The target was a DUF3194 domain-containing protein from Candidatus Methanosuratincola: MPPLLSRKEIEEICLAGENAAREYVLSALDRHLIRSLNVRVTSEQSPAGLDFNADVEIQVDPIVDMDLERLAEAAADHALEVIDEKVRAKRVA

The starting binder was a 122-residue nanobody: QVQLQESGGGLVQAGGSLRLSCAASGNIGTNDEMGWYRQAPGKEREFVASITWSGTAHYADSVKGRFTISRDNAKNTVYLQMNSLKPEDTAVYYCAVFRFVLGRSFSLYSYWGQGTQVTVSS

The two are predicted to dock like this:
């Protein structure tokens, strides 16, 4: 059977996930306090299925006192939730 | 692992009706959607209908109003009632299950049946 989603559709979904994670972090931190924000969404399509992973890395000004690991995880989770919604929508188009 | 077996295909005159069935062997859960796709000779596979565990259905525009998808969760079976059939509906119809797994990553697994031939003569 041919793949359910095209490579272009997968790329669009990855970009949407990346943007969602960035916006999540920016809603929680002032931009001027962020030293670096790395967001990576990757995908793999095989006969067994279609998989997406999201990784978020945040470096901030030392004055920031918050659990950055938890924020990064929440941002990555949000990206995956957006990806889930997009995959479900594309599957029926 | 999910295995799917379609039945109910055949030859029918335009304007007629057929009911397709697809039984799934294995565990089907609340995050598993079931559906039907079709492929005519020389054409790409196209979406026909899908249904969620709770019963929410979606249809391709070309079949809306004529086809009805339903599922029996106790029997792990999905049905496609096809009414007002047209020669353009002639295709191999494939049953599918889509399993969505959201956790530390997101995964979509798809399982497909062997297909059943539907032929609509004028």
């Amino acid at each position: 059977m041919p793949p359910l989603l095209s490579r272009k559709e997968i790329e669009e979904i990855c970009l949407a996930g990346e943007n969602a994670a960035r916006e999540y972090v920016l809603s929680a931190l002032d931009r001027h306090l962020i030293r670096s924000l790395n967001v990576r969404v990757t995908s793999e399509q095989s006969p067994a299925g279609l998989d997406f992973n999201a990784d978020v890395e945040i470096q901030v000004d030392p004055i920031v006192d918050m659990d950055l690991e938890r924020l990064a995880e929440a941002a990555a989770d949000h990206a995956l939730e957006v990806i889930d919604e997009k995959v479900r929508a594309k599957r029926v188009a | 692992q999910v295995q799917l077996q379609e039945s109910g295909g055949g030859l029918v005159q335009a304007g007629g009706s057929l009911r397709l069935s697809c039984a799934a062997s294995g565990n089907i859960g609340t995050n598993d959607e079931m559906g039907w796709y079709r492929q005519a000779p020389g054409k790409e596979r196209e979406f026909v209908a899908s249904i969620t565990w709770s019963g929410t259905a979606h249809y391709a525009d070309s079949v809306k109003g004529r086809f009805t998808i339903s599922r029996d969760n106790a029997k792990n079976t999905v049905y496609l009632q096809m009414n007002s059939l047209k020669p353009e509906d002639t295709a191999v119809y494939y049953c599918a299950v889509f399993r969505f797994v959201l956790g530390r990553s997101f995964s979509l697994y798809s399982y497909w049946g062997q297909g059943t031939q539907v032929t609509v003569s004028s």

The site comprised the target's N-terminal loop (Met1 to Leu5), a loop and strand (Ala48 to Asn53), and a helix presenting hydrophobic Leu80, Ile83, Val87 and Val92 beside charged Asp84, Arg88 and Arg91. The nanobody's CDR3 paired with the strand and lay against the helix, its CDR1 Glu33 formed salt bridges with both arginines, and its framework held the N-terminal loop. Numbering is sequential along each chain, without an antibody scheme. All structures were computed, so every effect on binding is a prediction rather than a measurement.

In round 1, the F100W/F106R mutant looked like a large step backward in predicted binding. Binder Phe100 had rested on target Arg88 and Arg91, and Phe106 on target Phe52, Ile83, Asp84 and Val87. The mutant could not be placed reliably, so contacts offered no explanation, although burying arginine among hydrophobic residues is generally costly.

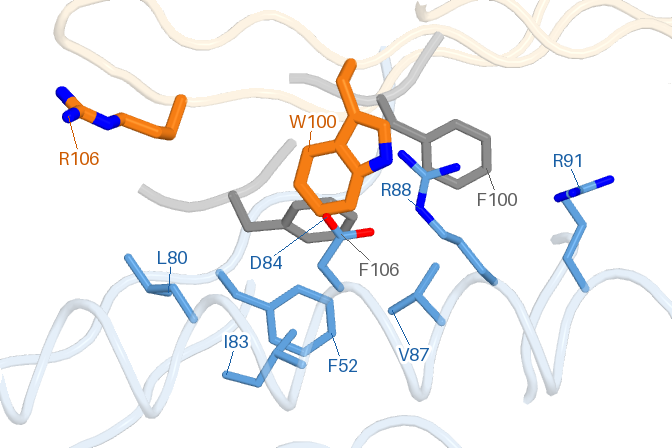
F100W and F106R are laid onto the earlier pose, with old side chains gray, new ones orange and target residues, including Phe52, Ile83 and Arg88, blue. Here and below, any dashes link polar atoms that lie close in one sampled model; the text follows the consensus of the predictions, so the two can differ.

With F106Y and L108M in round 2, predicted binding went up, setting a new baseline. Both positions kept their backbone hydrogen bonds to the strand. Tyr106 added a hydrogen bond to target Asp84 and contact with Leu80, while Met108 packed against target Leu50 and Val87. Either the new hydroxyl or the fuller hydrophobic contact may have helped.

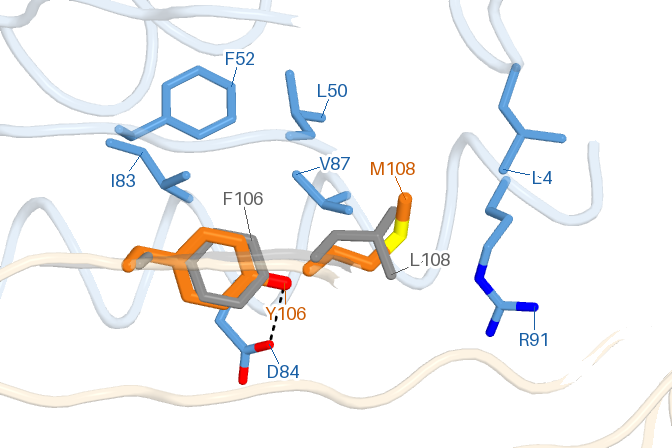
F106Y and L108M are shown with target Leu50, Phe52, Asp84 and Val87.

The L102H/S110E variant of round 3 was predicted to be the stronger binder and became the baseline. His102 touched target Leu80 and Glu81, as leucine had. Glu110 traded a backbone bond with target Ala48 for packing on Pro3 and a bond to the Leu4 backbone. Binder Arg45 also gained a bond to the target Pro3 backbone, suggesting a better grip on the N-terminal loop.

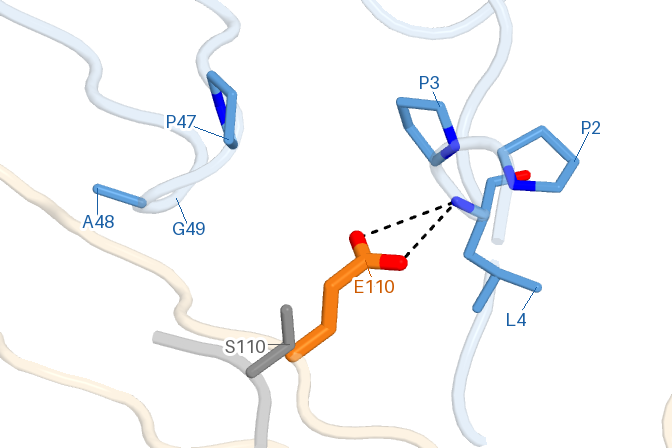
S110E is shown with target Pro3, Leu4 and Ala48.

In round 4, F100E with S107K was a predicted setback. Glu100 formed salt bridges with target Arg88 and Arg91 but sat near the like-charged Asp84, and binder Glu33 lost its bridge to Arg88. Lys107 touched target Asp51 without serine's hydrogen bond. The new charge pairs apparently did not cover these costs.

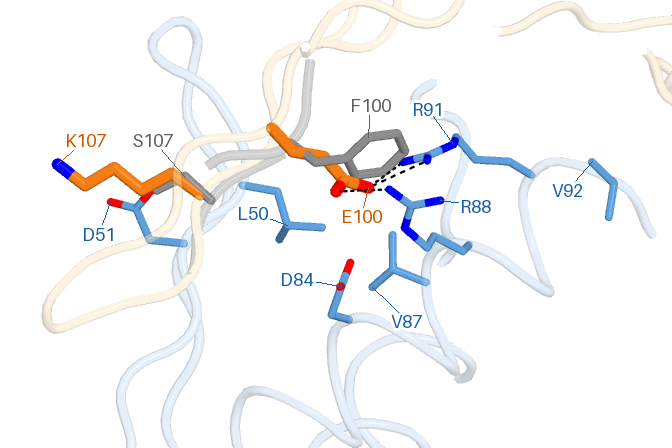
F100E and S107K are shown with target Asp51, Asp84, Arg88 and Arg91.

Computed binding fell sharply with Y106T and Y109W in round 5. The smaller Thr106 kept the strand pairing but lost the bond to target Asp84 and packing on Phe52, Leu80 and Val87. Trp109 extended tyrosine's contact with target Ala48 to Gly49. Either mutation could have been responsible.

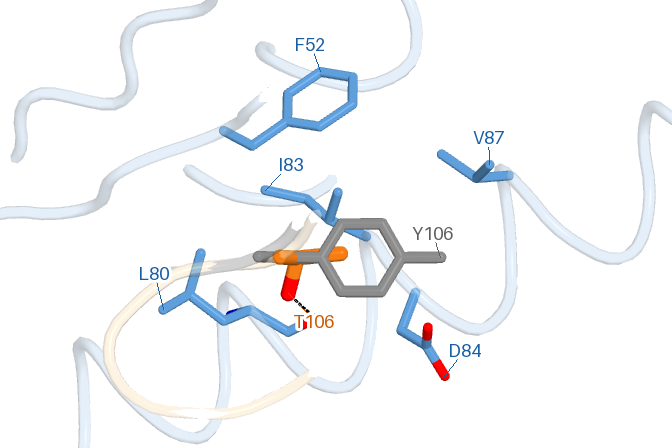
Y106T is shown with target Phe52, Asp84 and Val87.

Round 6 built F100W/R104V from the baseline, giving a far weaker predicted binder. Trp100 spread from target Arg88 onto Val87 and Arg91, position 104 stayed peripheral, and binder Glu110 came off target Pro3. These changes did not readily explain so large a loss.

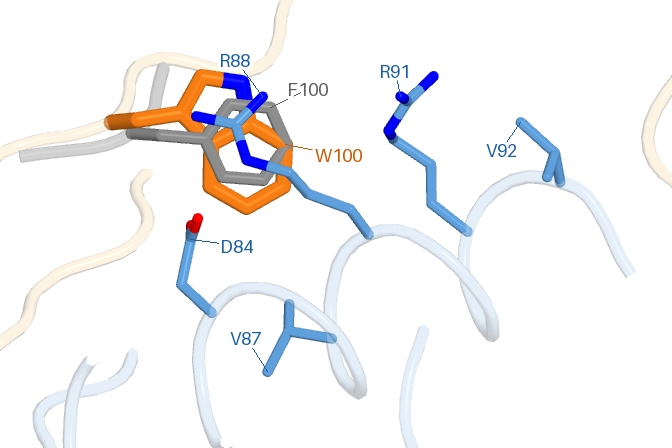
F100W is shown with target Val87, Arg88 and Arg91.

The E33R/F100Y mutant of round 7 looked much worse in the models. Tyr100 covered more of the helix than phenylalanine had, but Arg33 replaced a salt bridge to target Arg88 with a probable repulsion. Binder Arg45 also lost its bonds to the backbone of target Pro2 and Pro3.

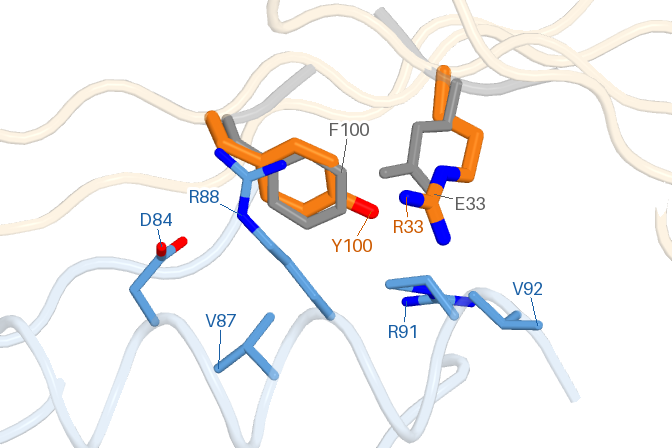
E33R and F100Y are shown with target Val87, Arg88 and Arg91.

With F98V and Y109I in round 8, predicted binding stayed put, as did the baseline. Position 98 shifted from target Leu4 to Arg91, and Ile109 only grazed target Ala48, where tyrosine had packed. Neither ring seemed essential.

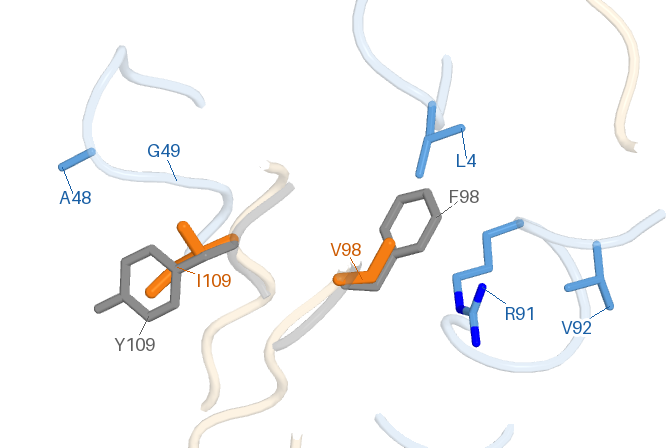
F98V and Y109I are shown with target Leu4, Ala48 and Arg91.

The S50L/M108L variant of round 9 was modelled as the stronger binder and became the baseline. In CDR2, binder Ser50 had scarcely reached target Val92, whereas leucine packed against Arg91, plausibly along the hydrocarbon part of that side chain. The restored Leu108 kept its backbone bond and moved its packing from target Val87 to target Leu50. The two contributions were not separated.

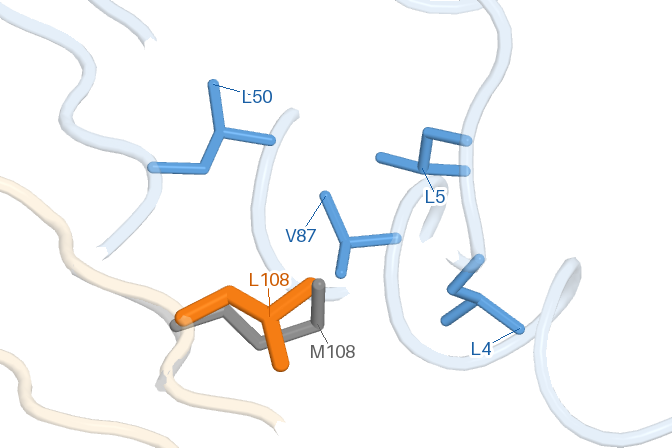
M108L is shown with target Leu4, Leu50 and Val87.

In round 10, Y106H with S107H was a large predicted step backward. His106 still bonded to target Asp84 but packed only on Leu80, perhaps because a small polar ring suited that patch poorly. His107 retained the bond to target Asp51. Elsewhere, binder Glu33 and Leu50 both released target Arg91.

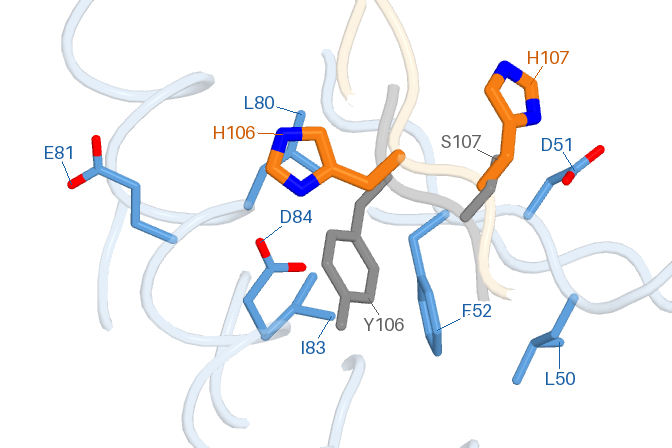
Y106H and S107H are shown with target Asp51, Phe52, Leu80 and Asp84.

Expected binding held level with F100I and S107F in round 11, and neither was kept. Ile100 retained target Arg88 but gave up Val87 and Arg91, while Phe107 replaced the hydrogen bond to target Asp51 with packing. New contacts from binder Phe98 to target Arg91 and binder Ser105 to target Asn53 may have compensated.

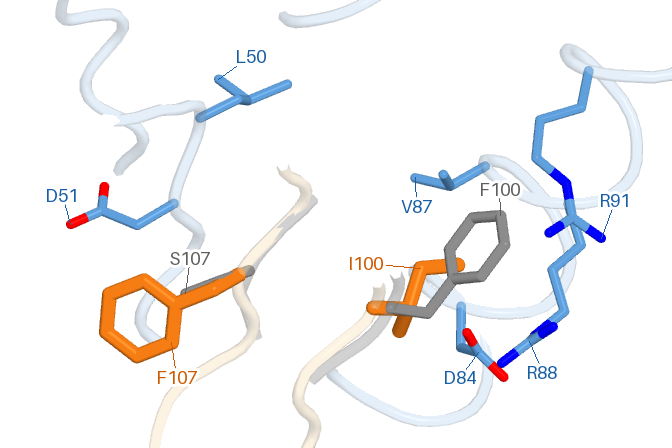
F100I and S107F are shown with target Asp51, Val87 and Arg88.

The H102G/G103K variant of round 12 was predicted to be the weaker binder. In the current baseline, His102 lay against target Asp84 and hydrogen-bonded to it, while Gly103 brushed target Leu80. Neither replacement held a steady contact, so the lost histidine interaction or altered loop flexibility may have mattered.

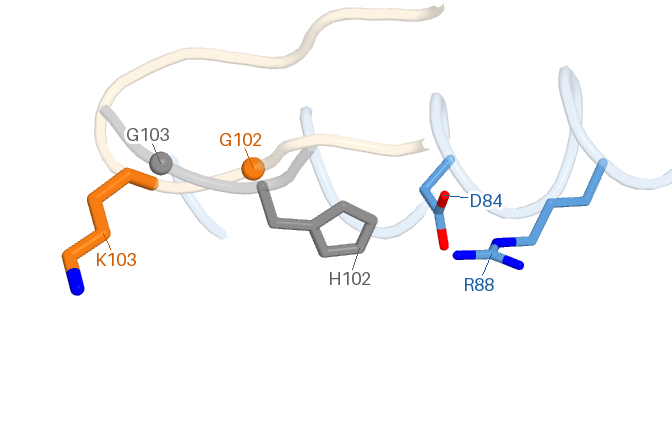
H102G and G103K are shown with target Asp84 and Arg88.

In round 13, the E33T/R104N mutant was a major predicted setback. Short, neutral Thr33 lost the salt bridges to target Arg88 and Arg91, and binder Arg45 lost its hold on target Met1, Pro2 and Pro3. Position 104 remained marginal. Together with round 7, this suggested a preference for an acid at position 33, though neither round isolated it.

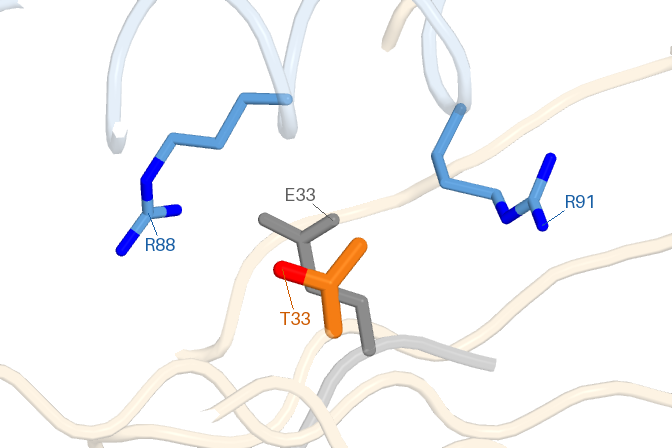
E33T is shown with target Arg88 and Arg91.

Predicted binding hardly moved with Y106W and Y109V in round 14, and the baseline stood. Trp106 preserved the bonds to target Phe52 and Asp84, reaching target Leu50 instead of Leu80. Val109 gave up most contact with target Ala48 and Gly49. The site apparently had room for a larger ring at position 106.

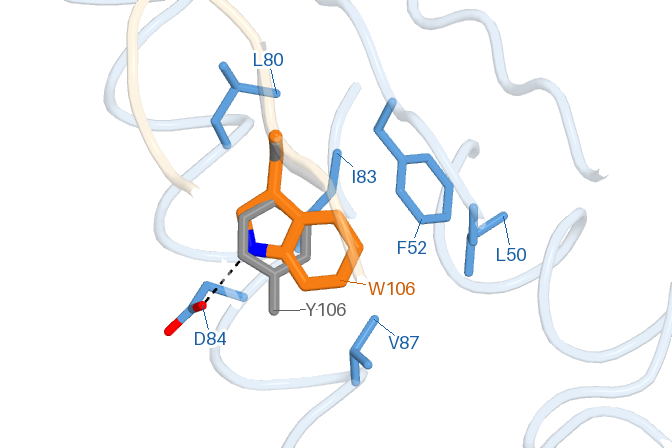
Y106W is shown with target Leu50, Phe52 and Asp84.

Round 15 built L50K/S107N from the baseline, and it was modelled as far weaker. Asn107 kept the bond to target Asp51, but binder Lys50 lay on target Val92 instead of Arg91, and binder Glu33 lost its bridge to that arginine. A positive charge may have been unwelcome beside this basic stretch of helix.

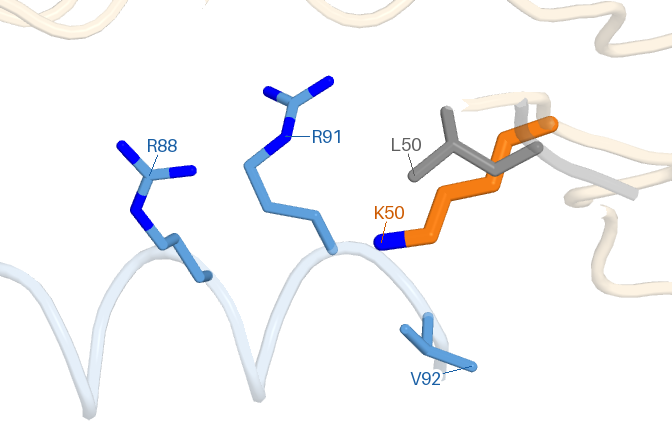
L50K is shown with target Arg88, Arg91 and Val92.

In round 16, the Y106F/Y109D mutant looked like a wash in predicted binding and was not kept. Phe106 lost the bond to target Asp84 and contact with Leu80 but retained its other packing, and Asp109 only skimmed target Ala48 and Gly49. The hydroxyl at position 106 therefore seemed dispensable here.

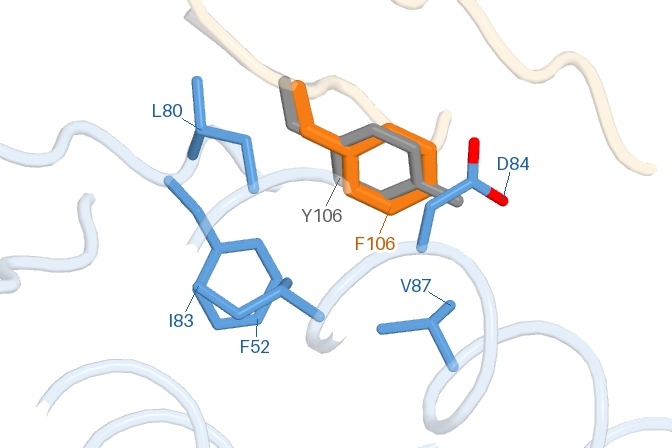
Y106F is shown with target Phe52, Leu80 and Asp84.

With F100L and Y106S in round 17, computed binding stayed about the same, leaving the baseline unchanged. Leu100 shifted from target Arg91 to Asp84, keeping Val87 and Arg88. Ser106 retained the bonds to target Phe52 and Asp84 but none of the ring's packing. The contacts did not explain why this was tolerated when the Thr106 and His106 variants were not.

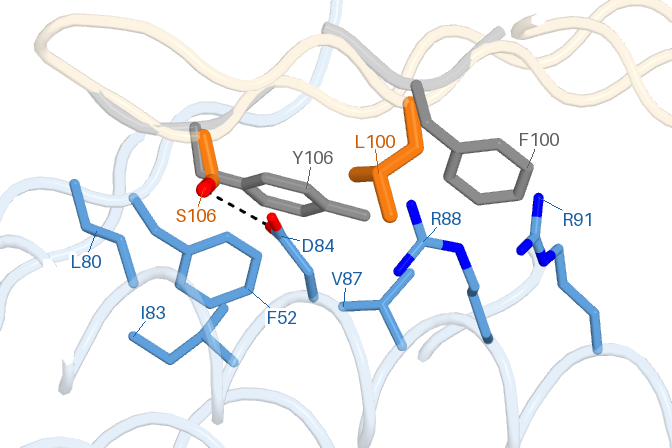
F100L and Y106S are shown with target Phe52, Asp84, Val87 and Arg88.

The L50S/E110Q variant of round 18 was a far weaker predicted binder. Binder Ser50 gave up the packing on target Arg91, and Gln110 left target Pro3 and Leu4 for a backbone bond with Ala48. Contacts gained in rounds 3 and 9 were undone together, which plausibly accounted for the drop.

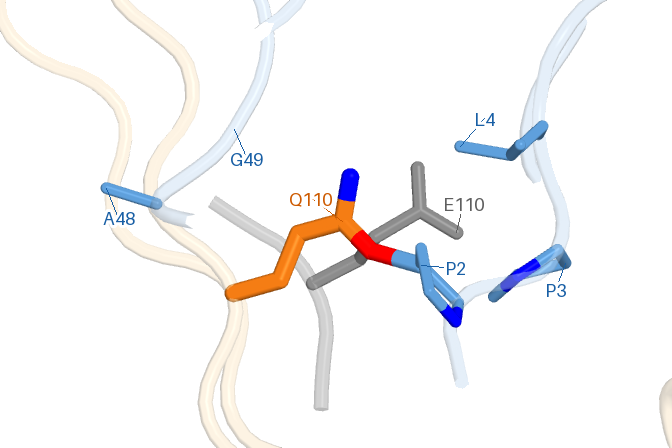
E110Q is shown with target Pro3, Leu4 and Ala48.

In round 19, F100I with Y106F was a predicted draw and was not adopted. Ile100 touched only target Arg91, and Phe106 again lost the bond to target Asp84. Binder Glu33 also lost its bridge to target Arg88, so not every modelled contact appeared necessary.

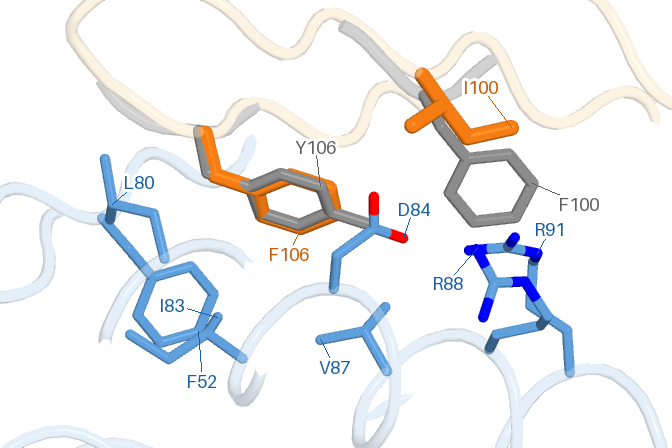
F100I and Y106F are shown with target Phe52, Asp84 and Arg91.

The best design came from round 9, carried S50L, L102H, F106Y and S110E, and was predicted to bind far better than the start, with a confidently modelled interface: QVQLQESGGGLVQAGGSLRLSCAASGNIGTNDEMGWYRQAPGKEREFVALITWSGTAHYADSVKGRFTISRDNAKNTVYLQMNSLKPEDTAVYYCAVFRFVHGRSYSLYEYWGQGTQVTVSS

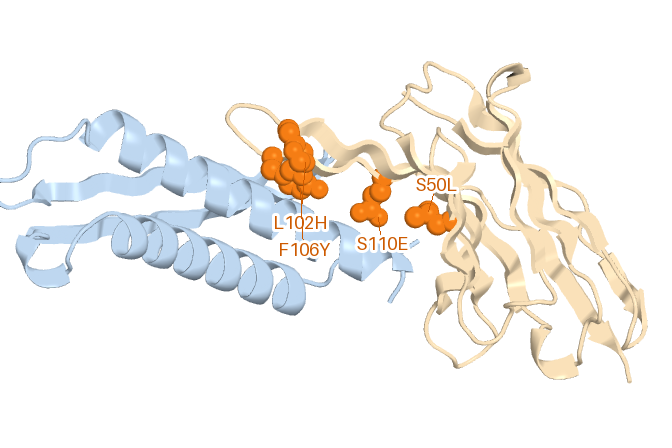
The final complex is shown with the target pale blue, the binder pale orange and the mutated side chains as orange spheres.

Overall, the predictions favored a CDR3 whose backbone paired with target Phe52 and Leu50 through positions 106 and 108, with leucine at 108. Tyrosine, phenylalanine or tryptophan at 106 filled the patch between strand and helix, although serine was tolerated alongside Leu100. Along the helix, they favored acidic Glu33 and hydrophobic Leu50 on the binder facing the target's arginines, His102 near target Asp84, and phenylalanine, leucine or isoleucine at 100. Binder Glu110 and Arg45 held the N-terminal loop, and every variant that lost the bond from Arg45 to target Pro3 fared far worse. Position 109 accepted varied side chains.

Because mutations came in pairs, individual preferences remained inferences. With that caveat, the predictions argued against positive charge at binder positions 33, 50 or 106, removal of the acids at 33 or 110, threonine or histidine at 106, and tryptophan, tyrosine or glutamate at 100.